# Substitutions in a Helical Minibinder Directed at a PaREP1 Family Protein

The starting design is a 91-residue helical minibinder that lies against a largely helical face of its target, a PaREP1 family protein from Sulfolobaceae. All complexes described here are computed models, and the binding outcomes drawn from them are predictions rather than measurements.

Target sequence: METLNESKKEFYTYFISTSKFYYDLSNTVNSPIVVCEMLYEAINAGIKLLSYYFSLQDKPRTEVVKELSSILGDWVEYYWNLGLTLHYDCYLSGNVDEDDIPLYENQVKDFISRVEEVVFG

Starting binder sequence: SRSPEMQKKLPIELPKYIGKALKNKKEAKKLAEEANKAGEEGDDKAAREVAEKLKKLAKKIYKQFMKFGKEFKDTAEEFFALRAYIDSLPN

The predicted pose of the binder on its target:
């Protein structure tokens, strides 16, 4: 009977662990380019976890973010947009102010805590 | 260092999982050092190459995690609790 619940536990555990893995890496490296991509991937893993938790995993990411923001609040869209900035402006383009890195790290830490609260409670 | 309690909860297969986790942490540390070198040199190309290797490592960890989850289906709750505990340990 509850095989789906066990599979969901695996996805929840995997994505939160993946999100934390990327976050921890961002705190151990001093290259701004690498930090930004690790923080982006931490956000990406957390959004994917939320998509599975709310049965939105088959929808396009922009639709997922819109629906999650409606359910959970604007912080979902805020952190998704931060992730896009980290990936496209910082990682791919090299446009980053090193003084902002600690602020981004604190924001992603907050994001992970919010995801944990939603899923694990 | 690793918590000694992990060896007591799971049978013969737990040491294999812990061994792989330690190897992955070691590889991540090595890649972090390469990222630091690229950052010090201002070598954005090298930095992106290391970032791609770190993403590949994360995918390898995923595959190992899913494999062990399937092999330990009857102990899955204990396995996931143990994984969460391991991830919470300091470096």
């Amino acid at each position: 009977m509850e095989t789906l619940n066990e599979s969901k536990k695996e996805f929840y555990t995997y994505f939160i662990s993946t999100s934390k893995f990327y976050y921890d890496l961002s705190n151990t490296v001093n290259s701004p380019i690498v930090v930004c991509e690790m923080l982006y991937e931490a956000i990406n893993a957390g959004i994917k976890l939320l998509s599975y938790y709310f049965s939105l995993q088959d929808k396009p990411r922009t639709e997922v973010v819109k629906e999650l923001s409606s359910i959970l609040g604007d912080w979902v869209e805020y952190y998704w947009n931060l992730g896009l900035t980290l990936h496209y402006d910082c990682y791919l383009s090299g446009n980053v102010d090193e003084d902002d890195i600690p602020l981004y790290e604190n924001q992603v830490k907050d994001f992970i805590s919010r995801v944990e609260e939603v899923v694990f409670g | 260092s690793r918590s000694p309690e992990m060896q007591k909860k799971l049978p013969i297969e737990l040491p294999k999982y812990i061994g792989k986790a330690l190897k992955n942490k070691k590889e991540a540390k090595k890649l972090a050092e390469e990222a630091n070198k690229a950052g010090e040199e201002g070598d954005d190309k090298a930095a992106r190459e290391v970032a791609e290797k770190l993403k590949k490592l994360a995918k390898k960890i995923y595959k190992q995690f899913m494999k062990f989850g399937k092999e330990f289906k009857d102990t899955a709750e204990e396995f996931f609790a143990l994984r969460a505990y391991i991830d919470s340990l300091p470096n």

Helix 2 of the binder runs the length of the site, from target I33 and Y91, past the acidic E37 and E41, to the aromatic F21, Y22 and Y14. Helix 1 lies alongside it and meets target F21, V29, N30 and V34. Each design is made from, and compared with, the parent sequence, meaning the best design up to that point. All substitutions are in the binder.

## 1. F65→Q

Binder F65, in helix 2, rests against target Y14. If F65→Q is introduced, binding is predicted to improve. Glutamine keeps the contact, its backbone forms a hydrogen bond to Y14, and the neighbouring binder M66 now meets the same ring. A flexible side chain may let this stretch of helix settle around the tyrosine more easily than a rigid phenyl ring does. The substitution is carried forward.

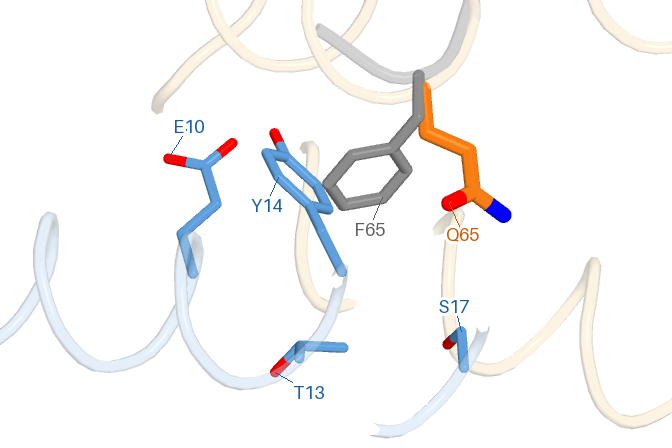
F65→Q, with the old side chain in gray, the new one in orange, and target E10, T13, Y14 and S17 in blue. Only one of the repeated predictions is pictured each time, with dashes for its possible hydrogen bonds; the description keeps to bonds found in a majority of the models.

## 2. D44→E

Early in helix 2, binder D44 lies against target I33. Introducing D44→E is expected to leave binding intact. Glutamate retains both the charge and the I33 contact, so the added methylene appears to offer nothing new. The parent sequence is kept.

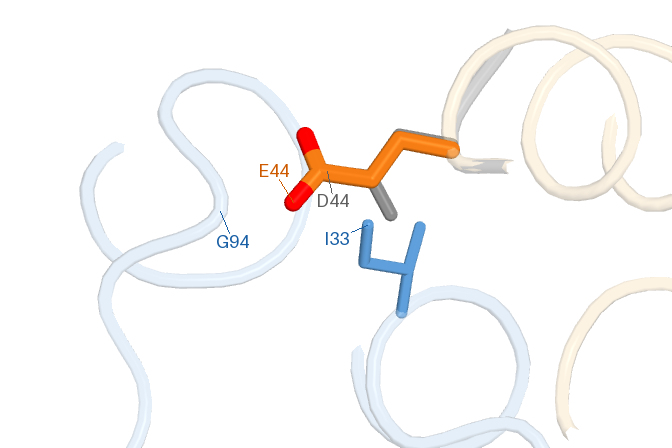
D44→E beside target I33 and G94.

## 3. Q65→I

Binder Q65 sits against target Y14 and hydrogen bonds to it through the backbone. On the modelled evidence, Q65→I is a loss for binding. Isoleucine gives up both interactions and only grazes target S17. Since phenylalanine and glutamine both reach Y14, the likely problem is the shorter, β-branched shape of isoleucine. Q65 stays.

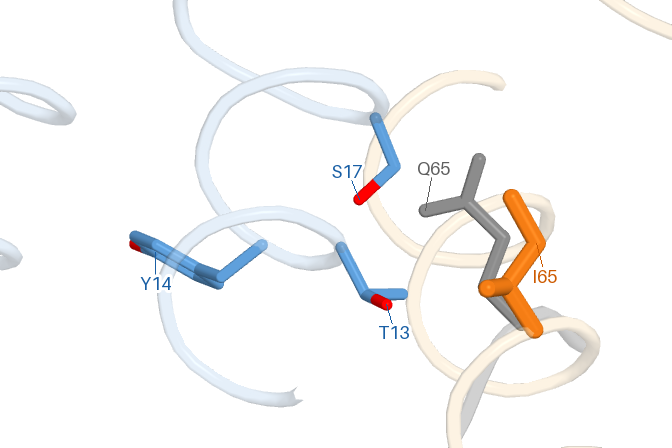
Q65→I with target T13, Y14 and S17.

## 4. E52→M

Binder E52, in helix 2, hydrogen bonds to target Y91 but lies near the similarly charged target E37. If E52→M is introduced, predicted binding stays about the same. Methionine makes only glancing contact with Y91, and the hydrogen bond from the backbone of binder R48 to that tyrosine also disappears. Relief of repulsion may offset the lost bonds. The substitution is not retained.

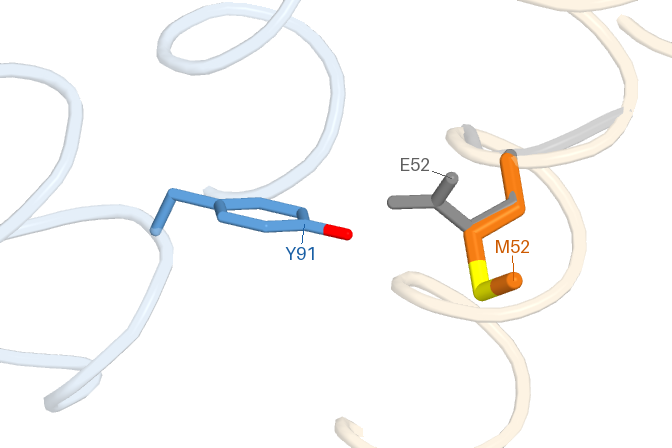
E52→M next to target Y91.

## 5. M66→A

In helix 2, binder M66 contacts the rings of target F11 and Y14. Introducing M66→A is predicted to leave binding much as it is. Alanine still meets Y14 but no longer reaches F11, which suggests that the F11 contact contributes little. The parent sequence keeps its methionine.

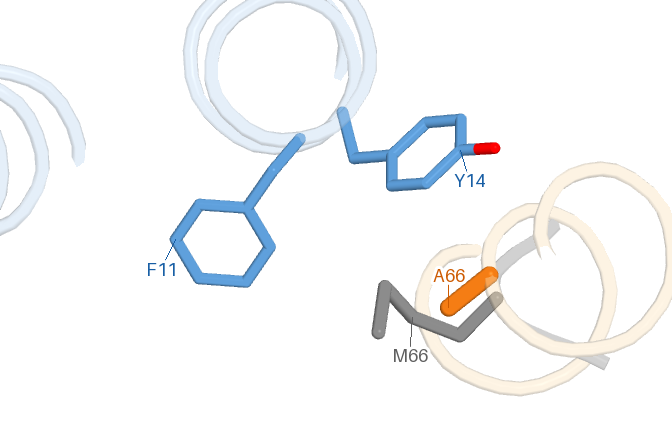
M66→A with target F11 and Y14.

## 6. D44→W

This design places tryptophan where binder D44 touches target I33. As computed, D44→W is a loss for binding. The indole contacts both I33 and target G94, while binder A51 parts from target E37. A bulky ring may be awkward to accommodate beside the G94 loop, although the contacts alone do not establish the cause. D44 is kept.

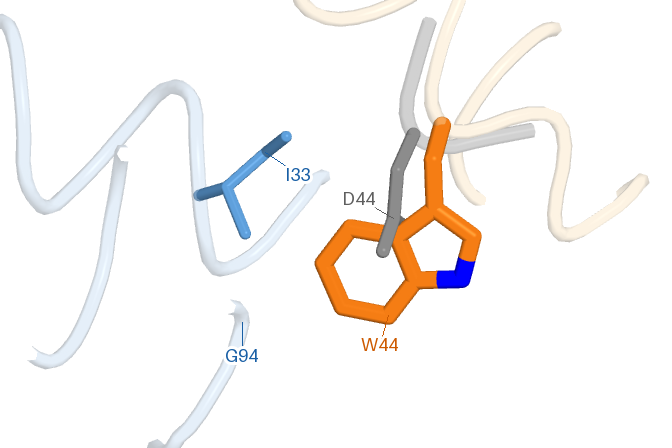
D44→W shown with target I33 and G94.

## 7. A76→G

Binder A76, in helix 3, rests on target E10. With A76→G in the binder, binding is expected to stay about the same. Glycine has no persistent contact with the target, so the alanine methyl group seems dispensable in this background. The parent sequence is unchanged.

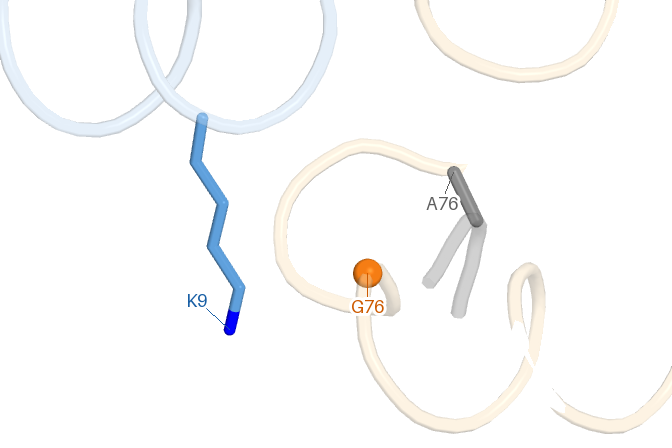
A76→G near target K9, with the old binder superimposed on the new pose.

## 8. D44→N

Here binder D44, adjoining target I33, becomes its neutral amide counterpart. Introducing D44→N leaves predicted binding intact. Asparagine maintains the I33 contact, and binder A51 again separates from target E37, so that separation is unlikely to explain the tryptophan result by itself. Across the variants, bulk appears to matter more than charge at position 44. Aspartate remains.

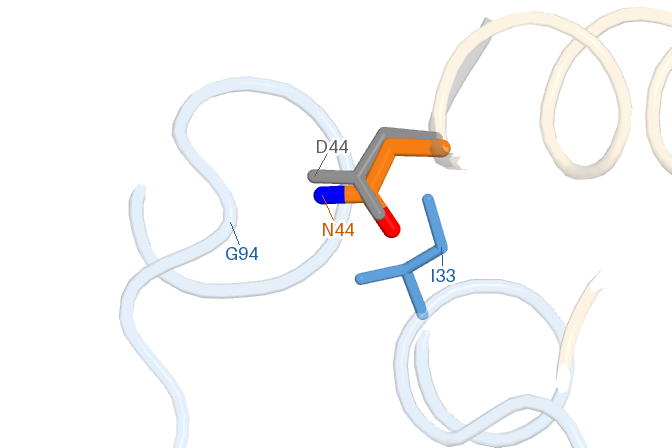
D44→N alongside target I33 and G94.

## 9. E52→K

This substitution reverses the charge of binder E52, which bonds to target Y91 and sits close to target E37. In the models, E52→K is a non-event for binding. Lysine merely brushes Y91 and forms no salt bridge with E37, and the backbone of binder R48 loses its bond to Y91. As with methionine, reduced repulsion and lost hydrogen bonding may cancel. E52 is kept.

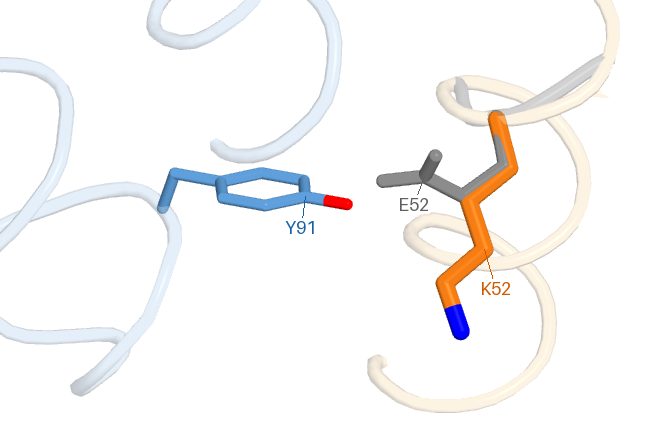
E52→K beside target Y91.

## 10. K55→H and F80→Y

Binder K55, in helix 2, forms salt bridges with target E37 and E41, while binder F80, in helix 3, lies against target T13 and Y14. If K55→H and F80→Y are introduced together, binding is predicted to weaken greatly.

Histidine hydrogen bonds to both glutamates, but the salt bridges are gone, and the new tyrosine only skims target E10. The bonds to target Y91 from binder E52 and the R48 backbone are also lost. Shorter and mostly uncharged at neutral pH, histidine is probably a poor replacement for lysine, though its effect cannot be separated from that of F80→Y. Neither is retained.

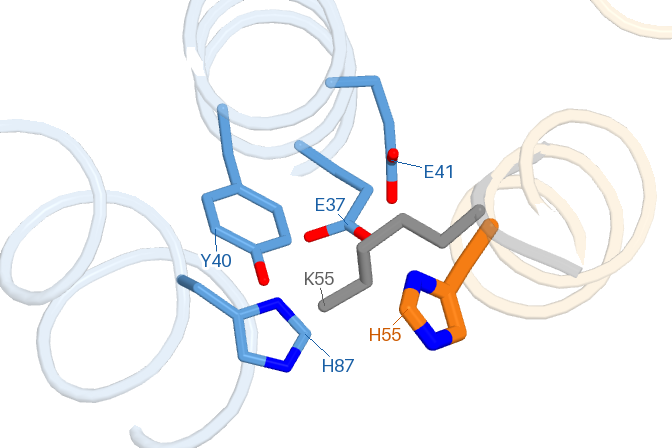
K55→H with target E37, Y40, E41 and H87, the old binder overlaid on the new pose.

## 11. K55→Y

Binder K55, the partner of target E37 and E41, is now replaced on its own. Introducing K55→Y sharply lowers predicted binding. The resulting complex cannot be modelled reliably, so no contacts can be assigned to the tyrosine. The simplest inference, consistent with the histidine design, is that this acidic patch needs a positive charge on a long side chain. K55 stays.

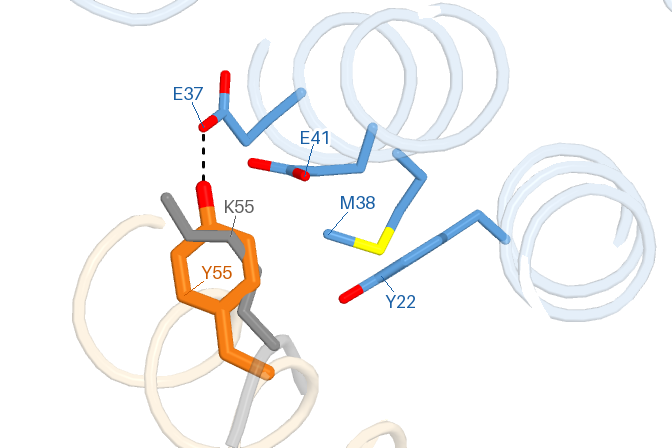
K55→Y with target Y22, E37, M38 and E41.

## 12. Y62→M and D74→F

Binder Y62, in helix 2, contacts target Y14 and F15, whereas binder D74 lies in a loop with no lasting target contact. By prediction, Y62→M with D74→F is a gain for binding.

Methionine meets the same aromatic residues, and F74 likewise finds no stable partner on the target. Elsewhere, binder F79 gains contact with target T13, while the backbone of binder Q65 loses its bond to Y14. A pliable methionine may fit the rings better and let helix 3 adjust, but an indirect effect of the loop is also possible, and neither substitution can be credited alone. Both enter the parent sequence.

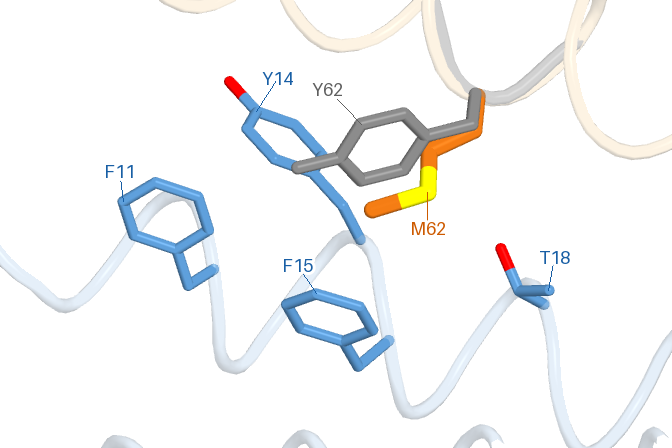
Y62→M among target F11, Y14, F15 and T18.

## 13. F79→H

In helix 3, binder F79 lies over target T13 and Y14. If F79→H is introduced, binding is expected to improve. Histidine preserves both contacts and adds a hydrogen bond to target S17. Binder R48 also gains a bond to the backbone of target L92, and binder R83 comes against target K20. The imidazole probably suits this partly polar surface because it remains a flat ring while offering a partner to the serine hydroxyl. H79 is carried forward.

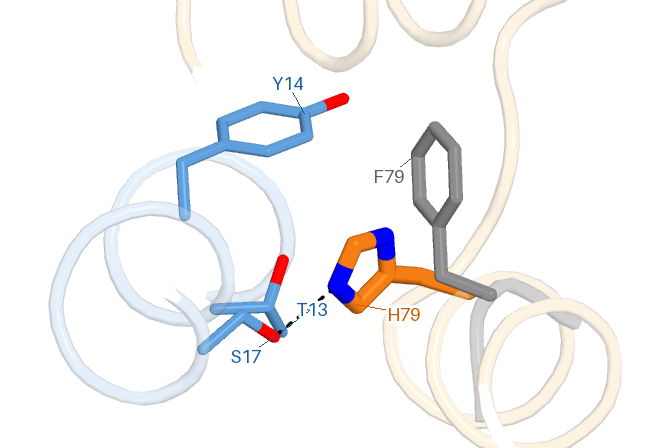
F79→H with target T13, Y14 and S17.

## 14. A32→P and A58→L

Binder A32, in helix 1, lightly touches target T28 and V29, and binder A58, in helix 2, sits against target F21 and Y22. Introducing A32→P and A58→L is predicted to lower binding severely.

Proline contacts V29 and leucine meets both rings, but binder A28 loses target F21, binder A76 loses target K9, and binder H79 loses its bond to target S17. Such scattered losses suggest a shift of the whole binder. Proline could distort helix 1, leucine could wedge the surfaces apart, or both could contribute. The pair is discarded.

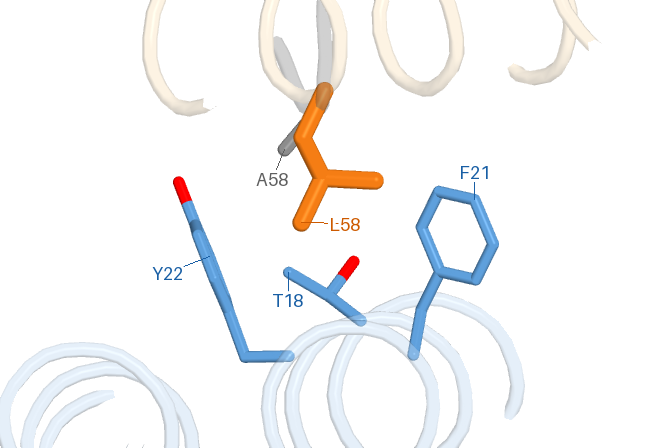
A58→L facing target T18, F21 and Y22.

## 15. R48→H

Binder R48, in helix 2, contacts target I33 and Y91. It hydrogen bonds to the backbone of target Y91 and L92, and its own backbone also bonds to Y91. As modelled, R48→H makes little difference to binding. Histidine preserves everything except the L92 bond, implying that neither this bond nor the arginine charge is essential. The parent sequence keeps R48.

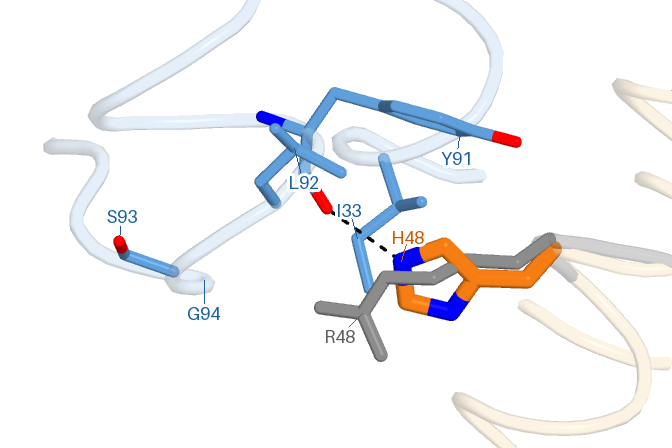
R48→H with target I33, Y91, L92, S93 and G94.

## 16. A32→L and A76→S

Binder A32 is at the fringe of target T28 and V29, and binder A76 now rests on target K9. If A32→L and A76→S are introduced, predicted binding weakens.

Leucine reaches target L25 and V29, serine hydrogen bonds to target T13, and binder R83 gains a bond to the backbone of target S17. However, binder A28, R48 and L54 lose their respective contacts with target F21, I33 and L25. The larger residue at position 32 may displace established packing, although a cost from the serine cannot be excluded. Neither substitution is kept.

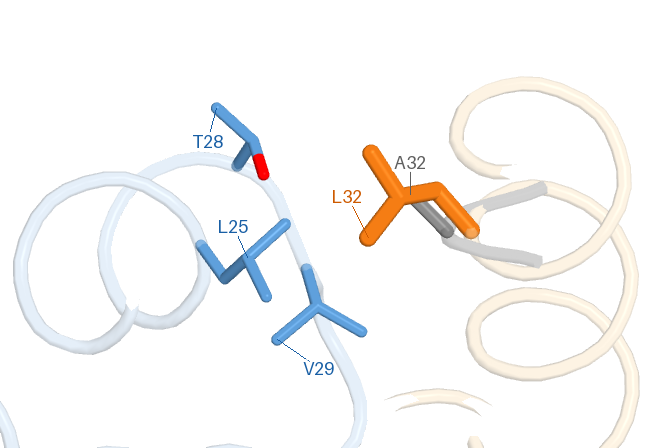
A32→L beside target L25, T28 and V29.

## 17. R83→F

Binder R83, in helix 3, forms a salt bridge with target D24 while lying against the positively charged target K20. Introducing R83→F is expected to leave binding intact. Phenylalanine rests on target S17 instead. Attraction and repulsion are removed together, which plausibly accounts for the even result. R83 is retained.

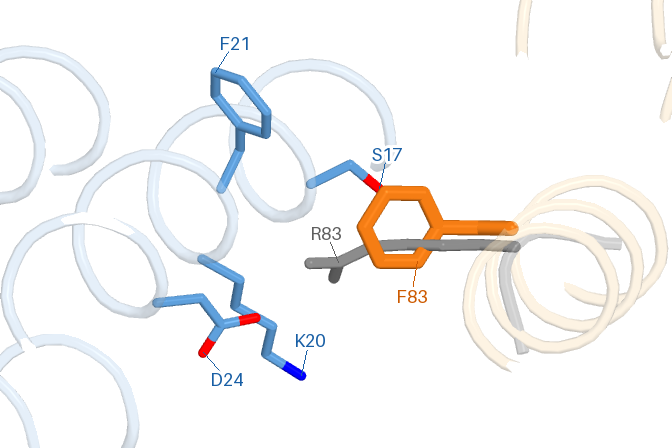
R83→F with target S17, K20, F21 and D24.

## The resulting binder

Design 13 is the best overall, and its predicted binding is far better than that of the starting design. It carries Y62→M, F65→Q, D74→F and F79→H, and its interface is modelled with confidence.

Final binder sequence: SRSPEMQKKLPIELPKYIGKALKNKKEAKKLAEEANKAGEEGDDKAAREVAEKLKKLAKKIMKQQMKFGKEFKFTAEEHFALRAYIDSLPN

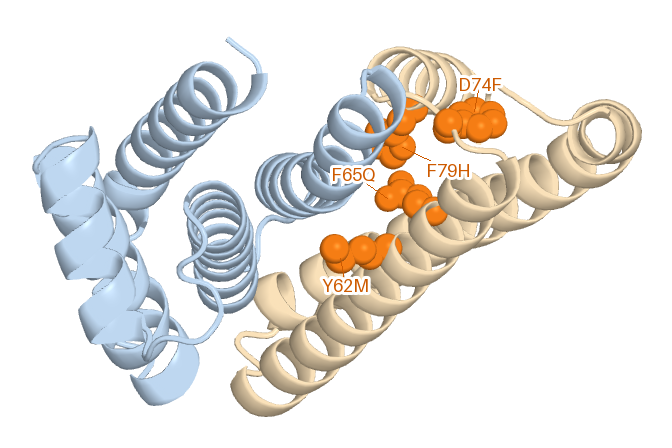
The final complex, with the target in pale blue, the binder in pale orange, and the side chains that differ from the start as orange spheres.

## What the target asks of a binder

The predictions favour a long, positively charged side chain at binder position 55, where lysine pairs with target E37 and E41. Nearby, binder A28, A35, A51, L54, A58 and I61 cover the largely nonpolar surface around target F21, L25 and V34, although none of these is varied in isolation.

The predicted gains cluster around target Y14. Glutamine is preferred to phenylalanine or isoleucine at binder position 65, and histidine at 79 combines ring packing with a hydrogen bond to target S17. Methionine at 62 is favoured as part of a pair with phenylalanine at 74. Binder positions 48, 52, 66 and 83 tolerate the replacements examined, while position 44 accepts acidic or amide side chains of modest size.

The predictions argue against giving up the charge at binder position 55, placing tryptophan at 44, or placing isoleucine at 65. With less certainty, because the evidence comes from paired substitutions, they favour keeping alanine at 32 and 58 and phenylalanine at 80. On this target, a larger side chain that gains a local contact can come with lost packing elsewhere and weaker predicted binding.